A surface that mixes aromatic rings, charged side chains and exposed loop backbone poses a chemical problem: a binder must cover the greasy parts while finding partners for the polar groups it buries. Here that surface belongs to a metallophosphoesterase family protein from Sphingomonas, and the binder is a 94-residue minibinder. All structures and binding outcomes below come from computer models, with nothing measured.

Target sequence: MTVLFTADTHFGDHRTINIQKRPFDSVAAMDAVLIKRWNAVVGPGDIVWHLGDVARRAADVPALLARLHGTKHLLRGNTDPDATADAPGWASVASYAEIDLAGHRLIMCHYPFRSWNGQHRRALNLHGHSHGRLKPVLRQYDVGVDARGFTPVTLEQIIAA

Starting binder: DDDDFDDLSEEEMAALMEELIKKLRKAAKEGNLKKAEKLAEDFKKKAKNRYHLFLVPDRSPDGSKVKLLLRIYKKSDPPEMVAKFDGEIDLKNQ

The two are predicted to dock like this:
Amino acid sequence: MTVLFTADTHFGDHRTINIQKRPFDSVAAMDAVLIKRWNAVVGPGDIVWHLGDVARRAADVPALLARLHGTKHLLRGNTDPDATADAPGWASVASYAEIDLAGHRLIMCHYPFRSWNGQHRRALNLHGHSHGRLKPVLRQYDVGVDARGFTPVTLEQIIAA
Amino acid sequence: DDDDFDDLSEEEMAALMEELIKKLRKAAKEGNLKKAEKLAEDFKKKAKNRYHLFLVPDRSPDGSKVKLLLRIYKKSDPPEMVAKFDGEIDLKNQ
């Protein structure tokens, strides 16, 4: 069992390709790569935390979740509508989480924080939203696909970077 | 104006957050997780334009206790933590 993190997939969202300069010729090509790279690293018994901004169309989310491996937890951003959050296929839905993993305390939300619980005690802030453009801050990590090669990542990979 | 907090001063908000924490502490002493969740949800709805409010219940493996974490962040860019509470609920009667 492996725990992985991702955010900002924006499945089906052709505007994100243009705004974030994603290297895809079409939304269909982007979605295919996102699914392929997810399933290349995520097995059926693995856990994925998705830190928000899932898809343009909530109606697509049930089918997307059925195609993606692993047990999936959503931390919704304010741009994930109720229909996305209510879709079948999420093991849990929240807006915020604190978990312990591999000796680290993780403070997780779609948004990066200027300050977070346990920051002075070396707690890590994992986030999306910034699309790889936020200036680095100690122990704060963008796990979004724009920062992570369009692939979910492990905590070991996050810390090593 | 339906009881939202949009026009309150920072000092008034700090007082309301302290009042919420007192009520959460009382609910935790009473073993009443449902009351704690209701208090936090009501506050969250009134504060939604200014604050992110998170209530995180974490159950012990045997189900006898819940760690109850409150975190409130001001909706600045990026958000800043302005209040927190750590409590524990003993679920004596399940």
């Amino acid at each position: 069992m492996t725990v992985l993190f991702t955010a900002d997939t924006h499945f089906g969202d052709h505007r994100t390709i243009n705004i974030q300069k994603r290297p895809f010729d079409s939304v269909a090509a982007m979605d295919a790569v996102l699914i392929k790279r997810w399933n290349a690293v995520v097995g059926p018994g693995d856990i994925v935390w998705h830190l928000g901004d899932v898809a343009r169309r909530a109606a697509d989310v049930p089918a997307l979740l059925a195609r993606l491996h692993g047990t999936k937890h959503l931390l919704r951003g304010n741009t994930d509508p109720d229909a996305t959050a209510d879709a079948p296929g999420w093991a849990s839905v929240a807006s915020y989480a604190e978990i312990d993993l591999a000796g680290h305390r993780l403070i997780m939300c779609h948004y990066p924080f200027r300050s977070w619980n346990g920051q002075h005690r070396r707690a890590l802030n994992l986030h999306g939203h910034s699309h790889g453009r936020l200036k680095p801050v100690l122990r704060q990590y963008d796990v979004g696909v724009d920062a992570r090669g369009f692939t979910p990542v492990t905590l070991e990979q996050i810390i090593a970077a | 104006d339906d009881d939202d907090f949009d026009d309150l001063s920072e000092e008034e908000m700090a007082a309301l957050m302290e009042e919420l924490i007192k009520k959460l502490r009382k609910a935790a002493k009473e073993g009443n997780l449902k009351k704690a969740e209701k208090l936090a949800e009501d506050f969250k709805k009134k504060a939604k334009n200014r604050y992110h409010l998170f209530l995180v219940p974490d159950r012990s493996p045997d189900g006898s206790k819940v760690k109850l974490l409150l975190r409130i962040y001001k909706k600045s860019d990026p958000p800043e933590m302005v209040a927190k509470f750590d409590g524990e609920i003993d679920l004596k009667n399940q």

The binder meets the target with three strands and a loop. Each candidate adds mutations to the current lead, initially the starting binder, and is compared with it.

## Candidate 1

What does R71A+Y73F+M81L do?

Prediction: The modelled interaction gets weaker. In the lead, binder R71 forms a salt bridge with target E98, Y73 lies against target Y96 and F113, and M81 rests on target W116 and N117. The candidate has no reliable pose. Losing the salt bridge is the most drastic chemical change and a plausible cause.

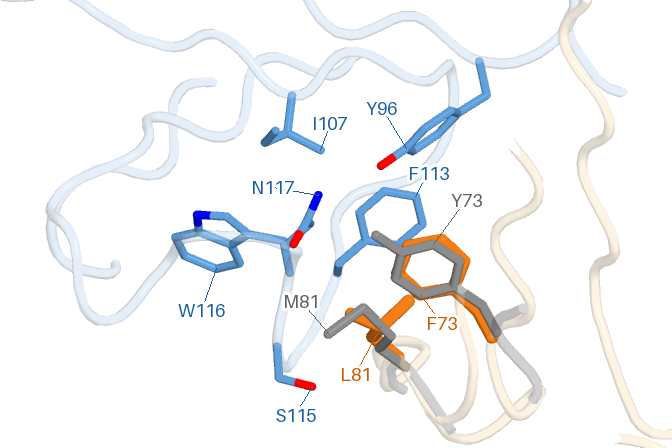
Y73F and M81L near target Y96, F113 and W116, with old side chains gray, new ones orange and target residues blue. Only one of the repeated predictions is pictured each time, with dashes for its possible hydrogen bonds; the text follows the consensus of the predictions, so the two can differ.

## Candidate 2

How does L69M+R71M fare?

Prediction: It brings a large predicted loss. Binder L69 only grazes target E98 and R105, whereas R71 pairs with E98 and leans on target Y96 and N117. Methionine keeps much of arginine's length without its charge, which may be why docking becomes uncertain.

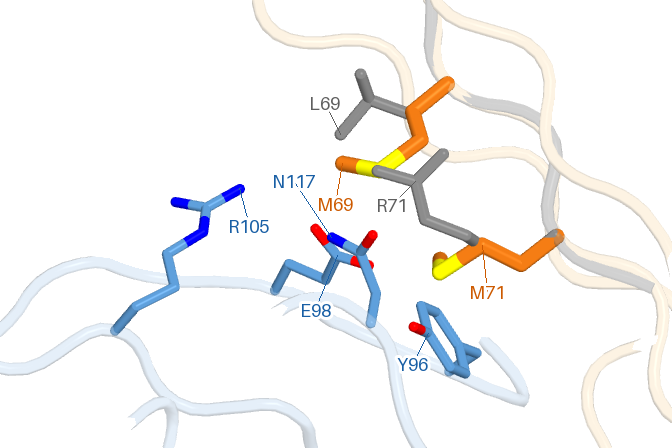
L69M+R71M laid onto the lead's pose, near target Y96, E98 and R105.

## Candidate 3

What follows from S76A+D77N in the loop?

Prediction: Predicted binding is sharply reduced. Binder S76 hardly reaches target R114, and D77 has a backbone hydrogen bond to it. Asparagine could keep such a bond, so the contacts do not explain why the placement becomes unreliable.

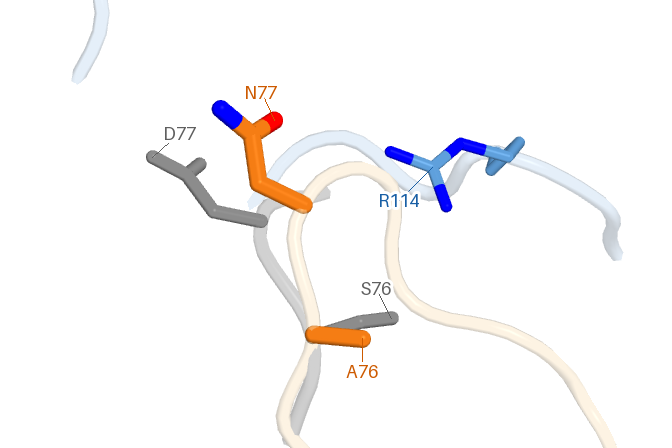
S76A+D77N overlaid on the lead's pose beside target R114.

## Candidate 4

What is the effect of Y73V+E80I?

Prediction: The candidate badly underperforms in silico. Valine replaces the binder ring that meets target Y96 and F113, while isoleucine removes E80's salt bridge to target R114. Both new residues suit strands, but lost aromatic packing, lost charge or both could leave the pose unsettled.

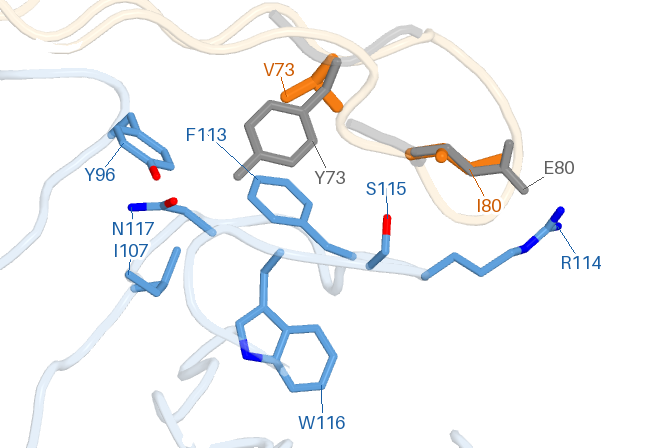
Y73V+E80I near target Y96, F113 and R114.

## Candidate 5

How does the model respond to R71N+P79W?

Prediction: This is a much poorer predicted binder, with no dependable pose. Asparagine is neutral and short, so cannot replace binder R71's salt bridge to target E98. Binder P79 sits against target F113 and makes a backbone hydrogen bond with target R114, an arrangement tryptophan may disturb.

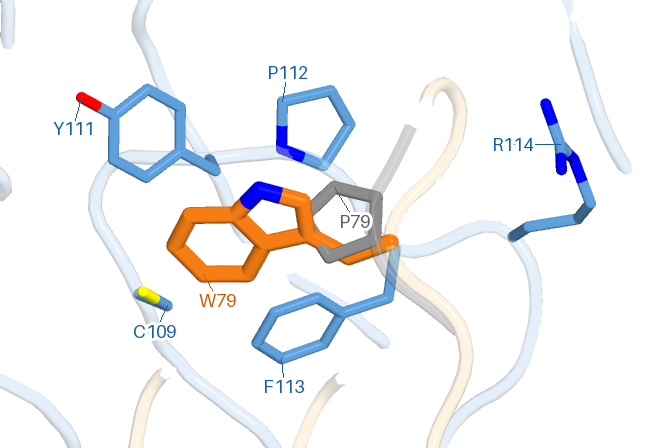
P79W placed on the lead's pose, near target F113 and R114.

## Candidate 6

What happens with P79E+E80L?

Prediction: The modelled interaction gets far weaker, and its geometry is uncertain. The binder's negative charge moves back one position, from a salt bridge with target R114 to the spot where proline meets target F113. That may be a poor home for a charge, and the loop also loses proline's rigidity.

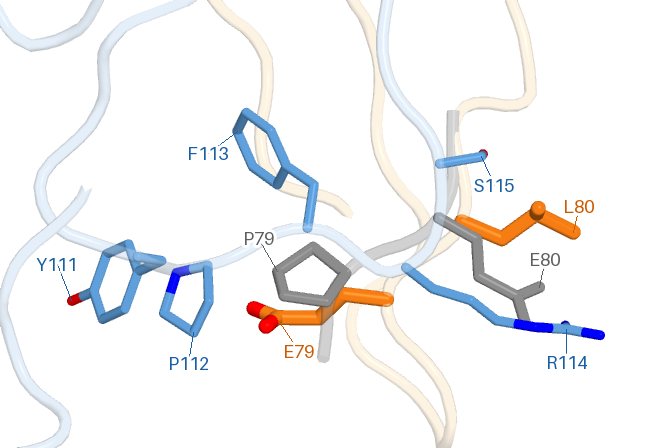
P79E+E80L beside target F113, R114 and S115.

## Candidate 7

Where does F54S+L69N leave the design?

Prediction: It suffers a large predicted loss. Binder F54, on the first strand, covers target S95, Y96 and C109, while L69 makes only glancing contact. No clear pose emerges, perhaps because small, polar serine leaves that patch uncovered.

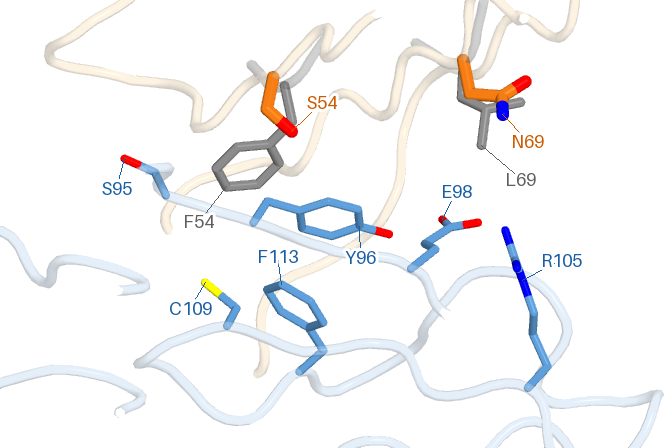
F54S+L69N superimposed on the lead's pose, near target S95, Y96, E98 and C109.

## Candidate 8

What comes of F54W+P79V?

Prediction: Predicted binding is greatly reduced, without a trustworthy pose. Both binder positions stay hydrophobic, so shape may be the issue. Tryptophan could crowd target Y96 and C109, and valine could loosen the backbone that bonds to target R114.

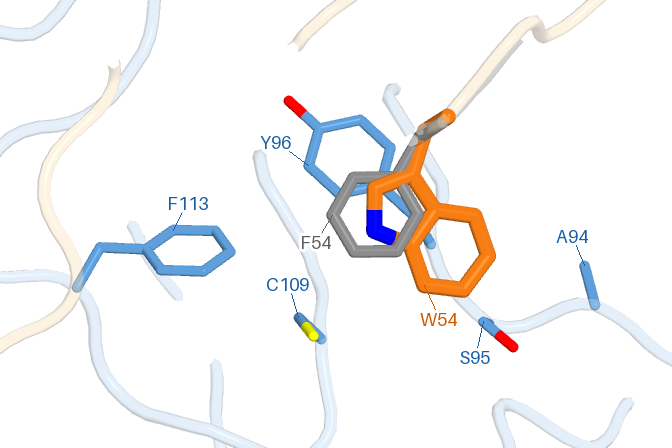
F54W laid onto the lead's pose, near target S95, Y96 and C109.

## Candidate 9

How does Y73F+M81Y compare?

Prediction: It gives a predicted gain and becomes the current lead. Binder F73 keeps its contacts with target Y96 and F113, suggesting the hydroxyl is dispensable. Binder Y81 retains methionine's backbone hydrogen bond to target S115 and its packing on target W116 and N117. It adds packing on S115 and a hydrogen bond to N117, although binder K84 loses its own bond to N117. The fuller contact may help, but neither mutation is tested alone.

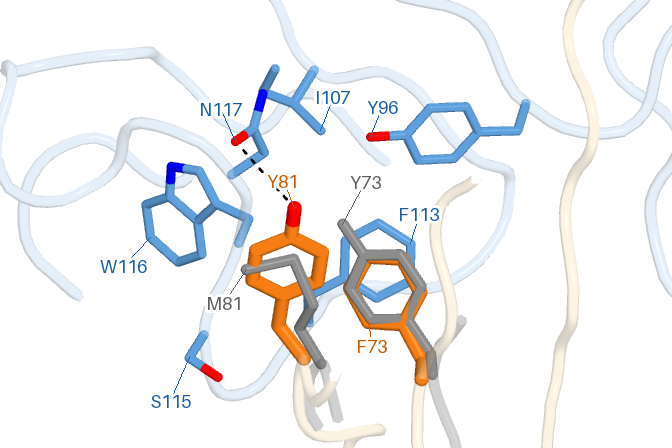
Y73F+M81Y near target Y96, F113, S115, W116 and N117.

## Candidate 10

What does L69I+P78Y change?

Prediction: The modelled interaction gets stronger, and both mutations join the lead. Binder P78 touches only target F113 and R114. Tyrosine also reaches target P112, L134 and Q140, hydrogen bonding to the last. A ring with a polar tip seems well suited to this mixed surface. Binder I69 now packs against target E98, where leucine only brushed it, so credit may be shared.

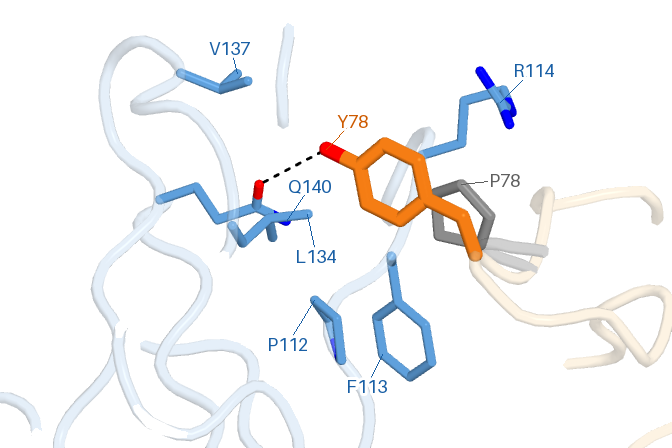
P78Y among target P112, F113, R114, L134 and Q140.

## Candidate 11

What is the result of R71Y+Y81S?

Prediction: The design becomes a far poorer predicted binder. Tyrosine at binder position 71 cannot form the salt bridge with target E98, and serine at 81 offers little surface to target W116 and N117. Either could explain the lack of a settled pose.

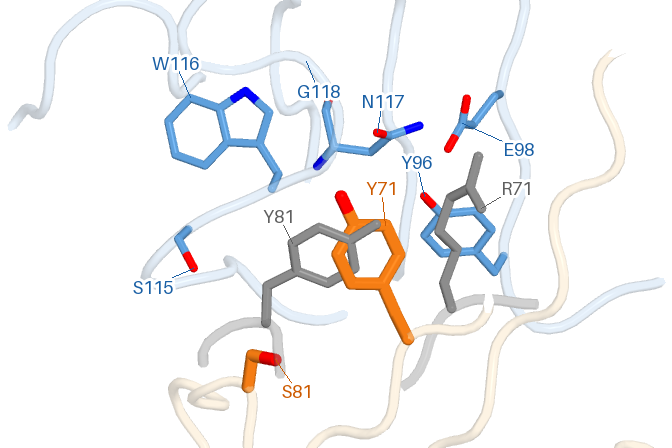
R71Y+Y81S near target Y96, E98, W116 and N117.

## Candidate 12

How does Y78F+E80K perform?

Prediction: It underperforms in silico by a wide margin and cannot be placed reliably. Phenylalanine lacks the hydroxyl that binder Y78 can offer target Q140. Binder E80 makes only faint contact in this lead, but lysine would put a positive charge near target R114, possibly repelling it.

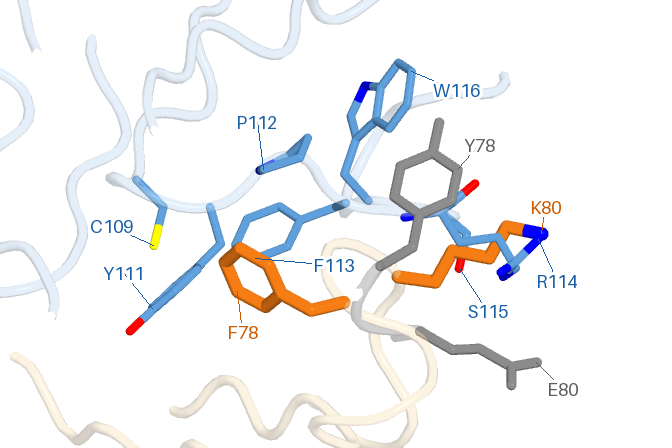
Y78F+E80K overlaid on the lead's pose, near target P112, F113 and R114.

## Candidate 13

What does the combination A15K+D58T+Y81L bring?

Prediction: Predicted binding is improved, and all three mutations are carried forward. Binder positions 15 and 58 have no lasting target contact before or after. Binder L81 gives up tyrosine's hydrogen bond to target N117, keeps packing on target W116 and N117, and adds a backbone-to-backbone bond with target S115. Binder K84 regains its bond to N117, and E80 packs on target R114 again. Leucine may let the third strand settle closer, though indirect effects of the other mutations remain possible.

With F73 and L81 both accommodated here, R71A looks the likelier cause of candidate 1's loss.

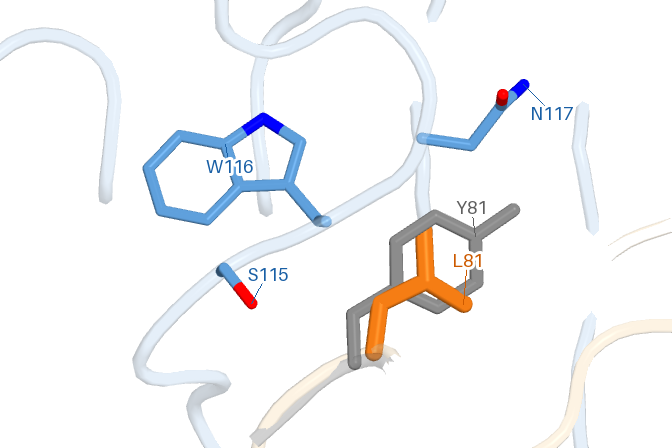
Y81L beside target S115, W116 and N117.

## Candidate 14

What happens under F54Y+R71K+Y78R?

Prediction: A large predicted loss follows, with no convincing pose. Binder position 54 gains a hydroxyl near target S95 and Y96. Lysine at 71 keeps the charge facing target E98 but lacks arginine's flat, hydrogen-bonding head. Arginine at 78 replaces a well-packed ring with a positive charge beside target R114. Any of these could be responsible.

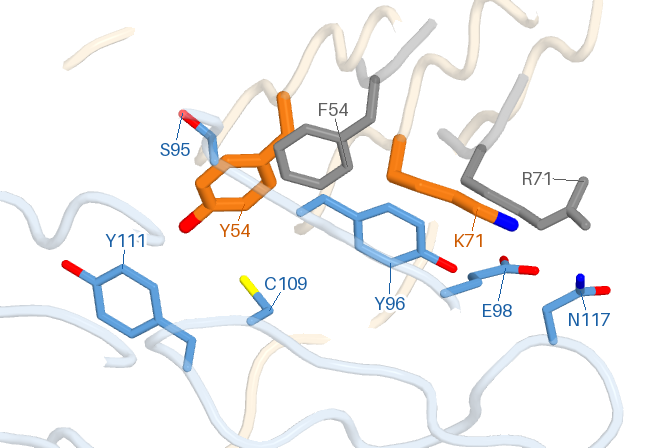
F54Y+R71K near target S95, Y96, E98 and N117.

## Candidate 15

What does D4S+M13I do?

Prediction: Predicted binding is essentially unchanged, so the lead stays. Neither binder position, in the opening loop and first helix, holds a contact with the target before or after.

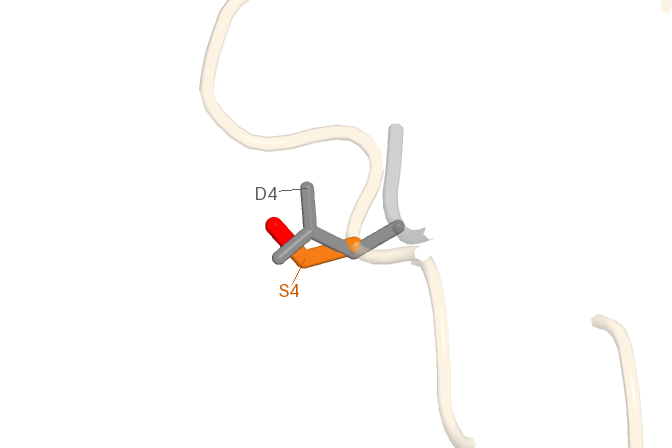
D4S, with no target residue near enough to draw.

## Candidate 16

How does D7G+K44R fare?

Prediction: It performs about as well in silico and is not adopted. Binder position 7 loses a charge and position 44, in the second helix, keeps one, but neither steadily engages the target.

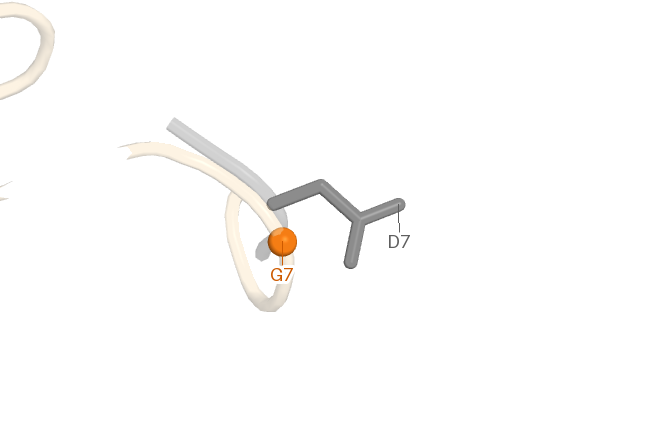
D7G, with no target residue close enough to show.

## Candidate 17

What follows from P57A+V66A?

Prediction: The modelled interaction stays about level, and the lead is kept. These binder residues lie on interface strands without persistently touching the target. Binder E80 loses its packing on target R114, apparently at little cost.

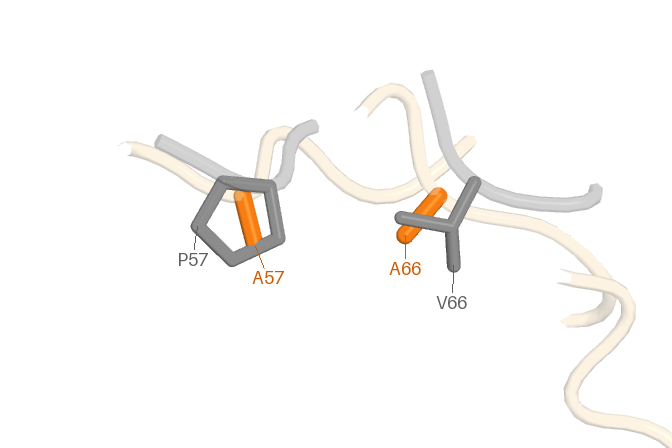
P57A+V66A, with no target residue within drawing range.

## Candidate 18

What is the outcome of Y78V+P79I?

Prediction: Predicted binding is heavily reduced, and the pose becomes doubtful. Valine lacks binder Y78's reach and its hydrogen bond to target Q140. Isoleucine replaces the proline that meets target F113 and R114. Adjacent branched side chains may also reshape the loop.

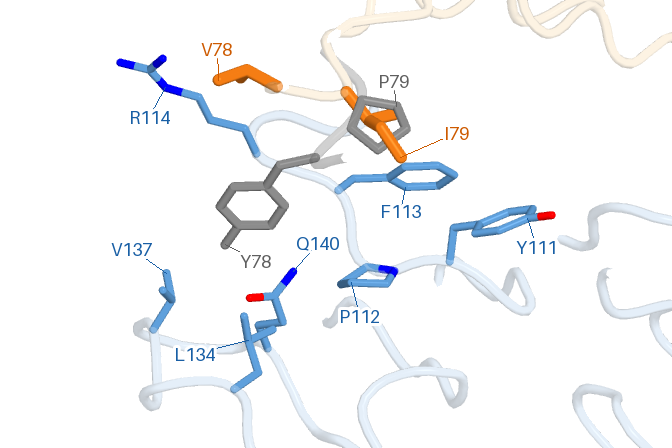
Y78V+P79I near target P112, F113, R114 and Q140.

## The resulting design

Candidate 13 is the best overall, a far better predicted binder than the start, with a confidently modelled interface. It carries A15K+D58T+L69I+Y73F+P78Y+M81L.

Final binder: DDDDFDDLSEEEMAKLMEELIKKLRKAAKEGNLKKAEKLAEDFKKKAKNRYHLFLVPTRSPDGSKVKLILRIFKKSDYPELVAKFDGEIDLKNQ

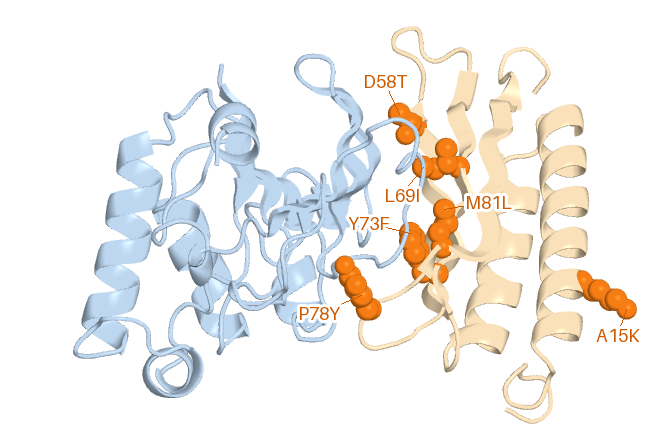
The whole final complex, with the target pale blue, the binder pale orange and side chains that differ from the start as orange spheres.

## What this target wants

The predictions favor aromatic cover for the target's exposed rings: binder F54 on target Y96, and F73 on target Y96 and F113, with binder H52 against target Y111. They favor arginine at binder position 71, paired with target E98 and flanked by binder I69. Every candidate replacing that arginine loses ground, though always alongside other mutations.

Along the target loop from P112 to N117, the favored binder residues are tyrosine at 78, which also reaches target Q140, proline at 79, glutamate at 80 facing target R114, and a sizeable hydrophobic residue such as leucine at 81. Backbone hydrogen bonds to target R114 and S115 appear to fasten this stretch.

The predictions disfavor combinations that replace F54 or P79, shrink positions 73, 78 or 81, alter the S76 and D77 pair, or remove negative or add positive charge near target R114. These warnings rest on grouped mutations with uncertain poses. Mutations confined to positions without target contact leave predicted binding about the same.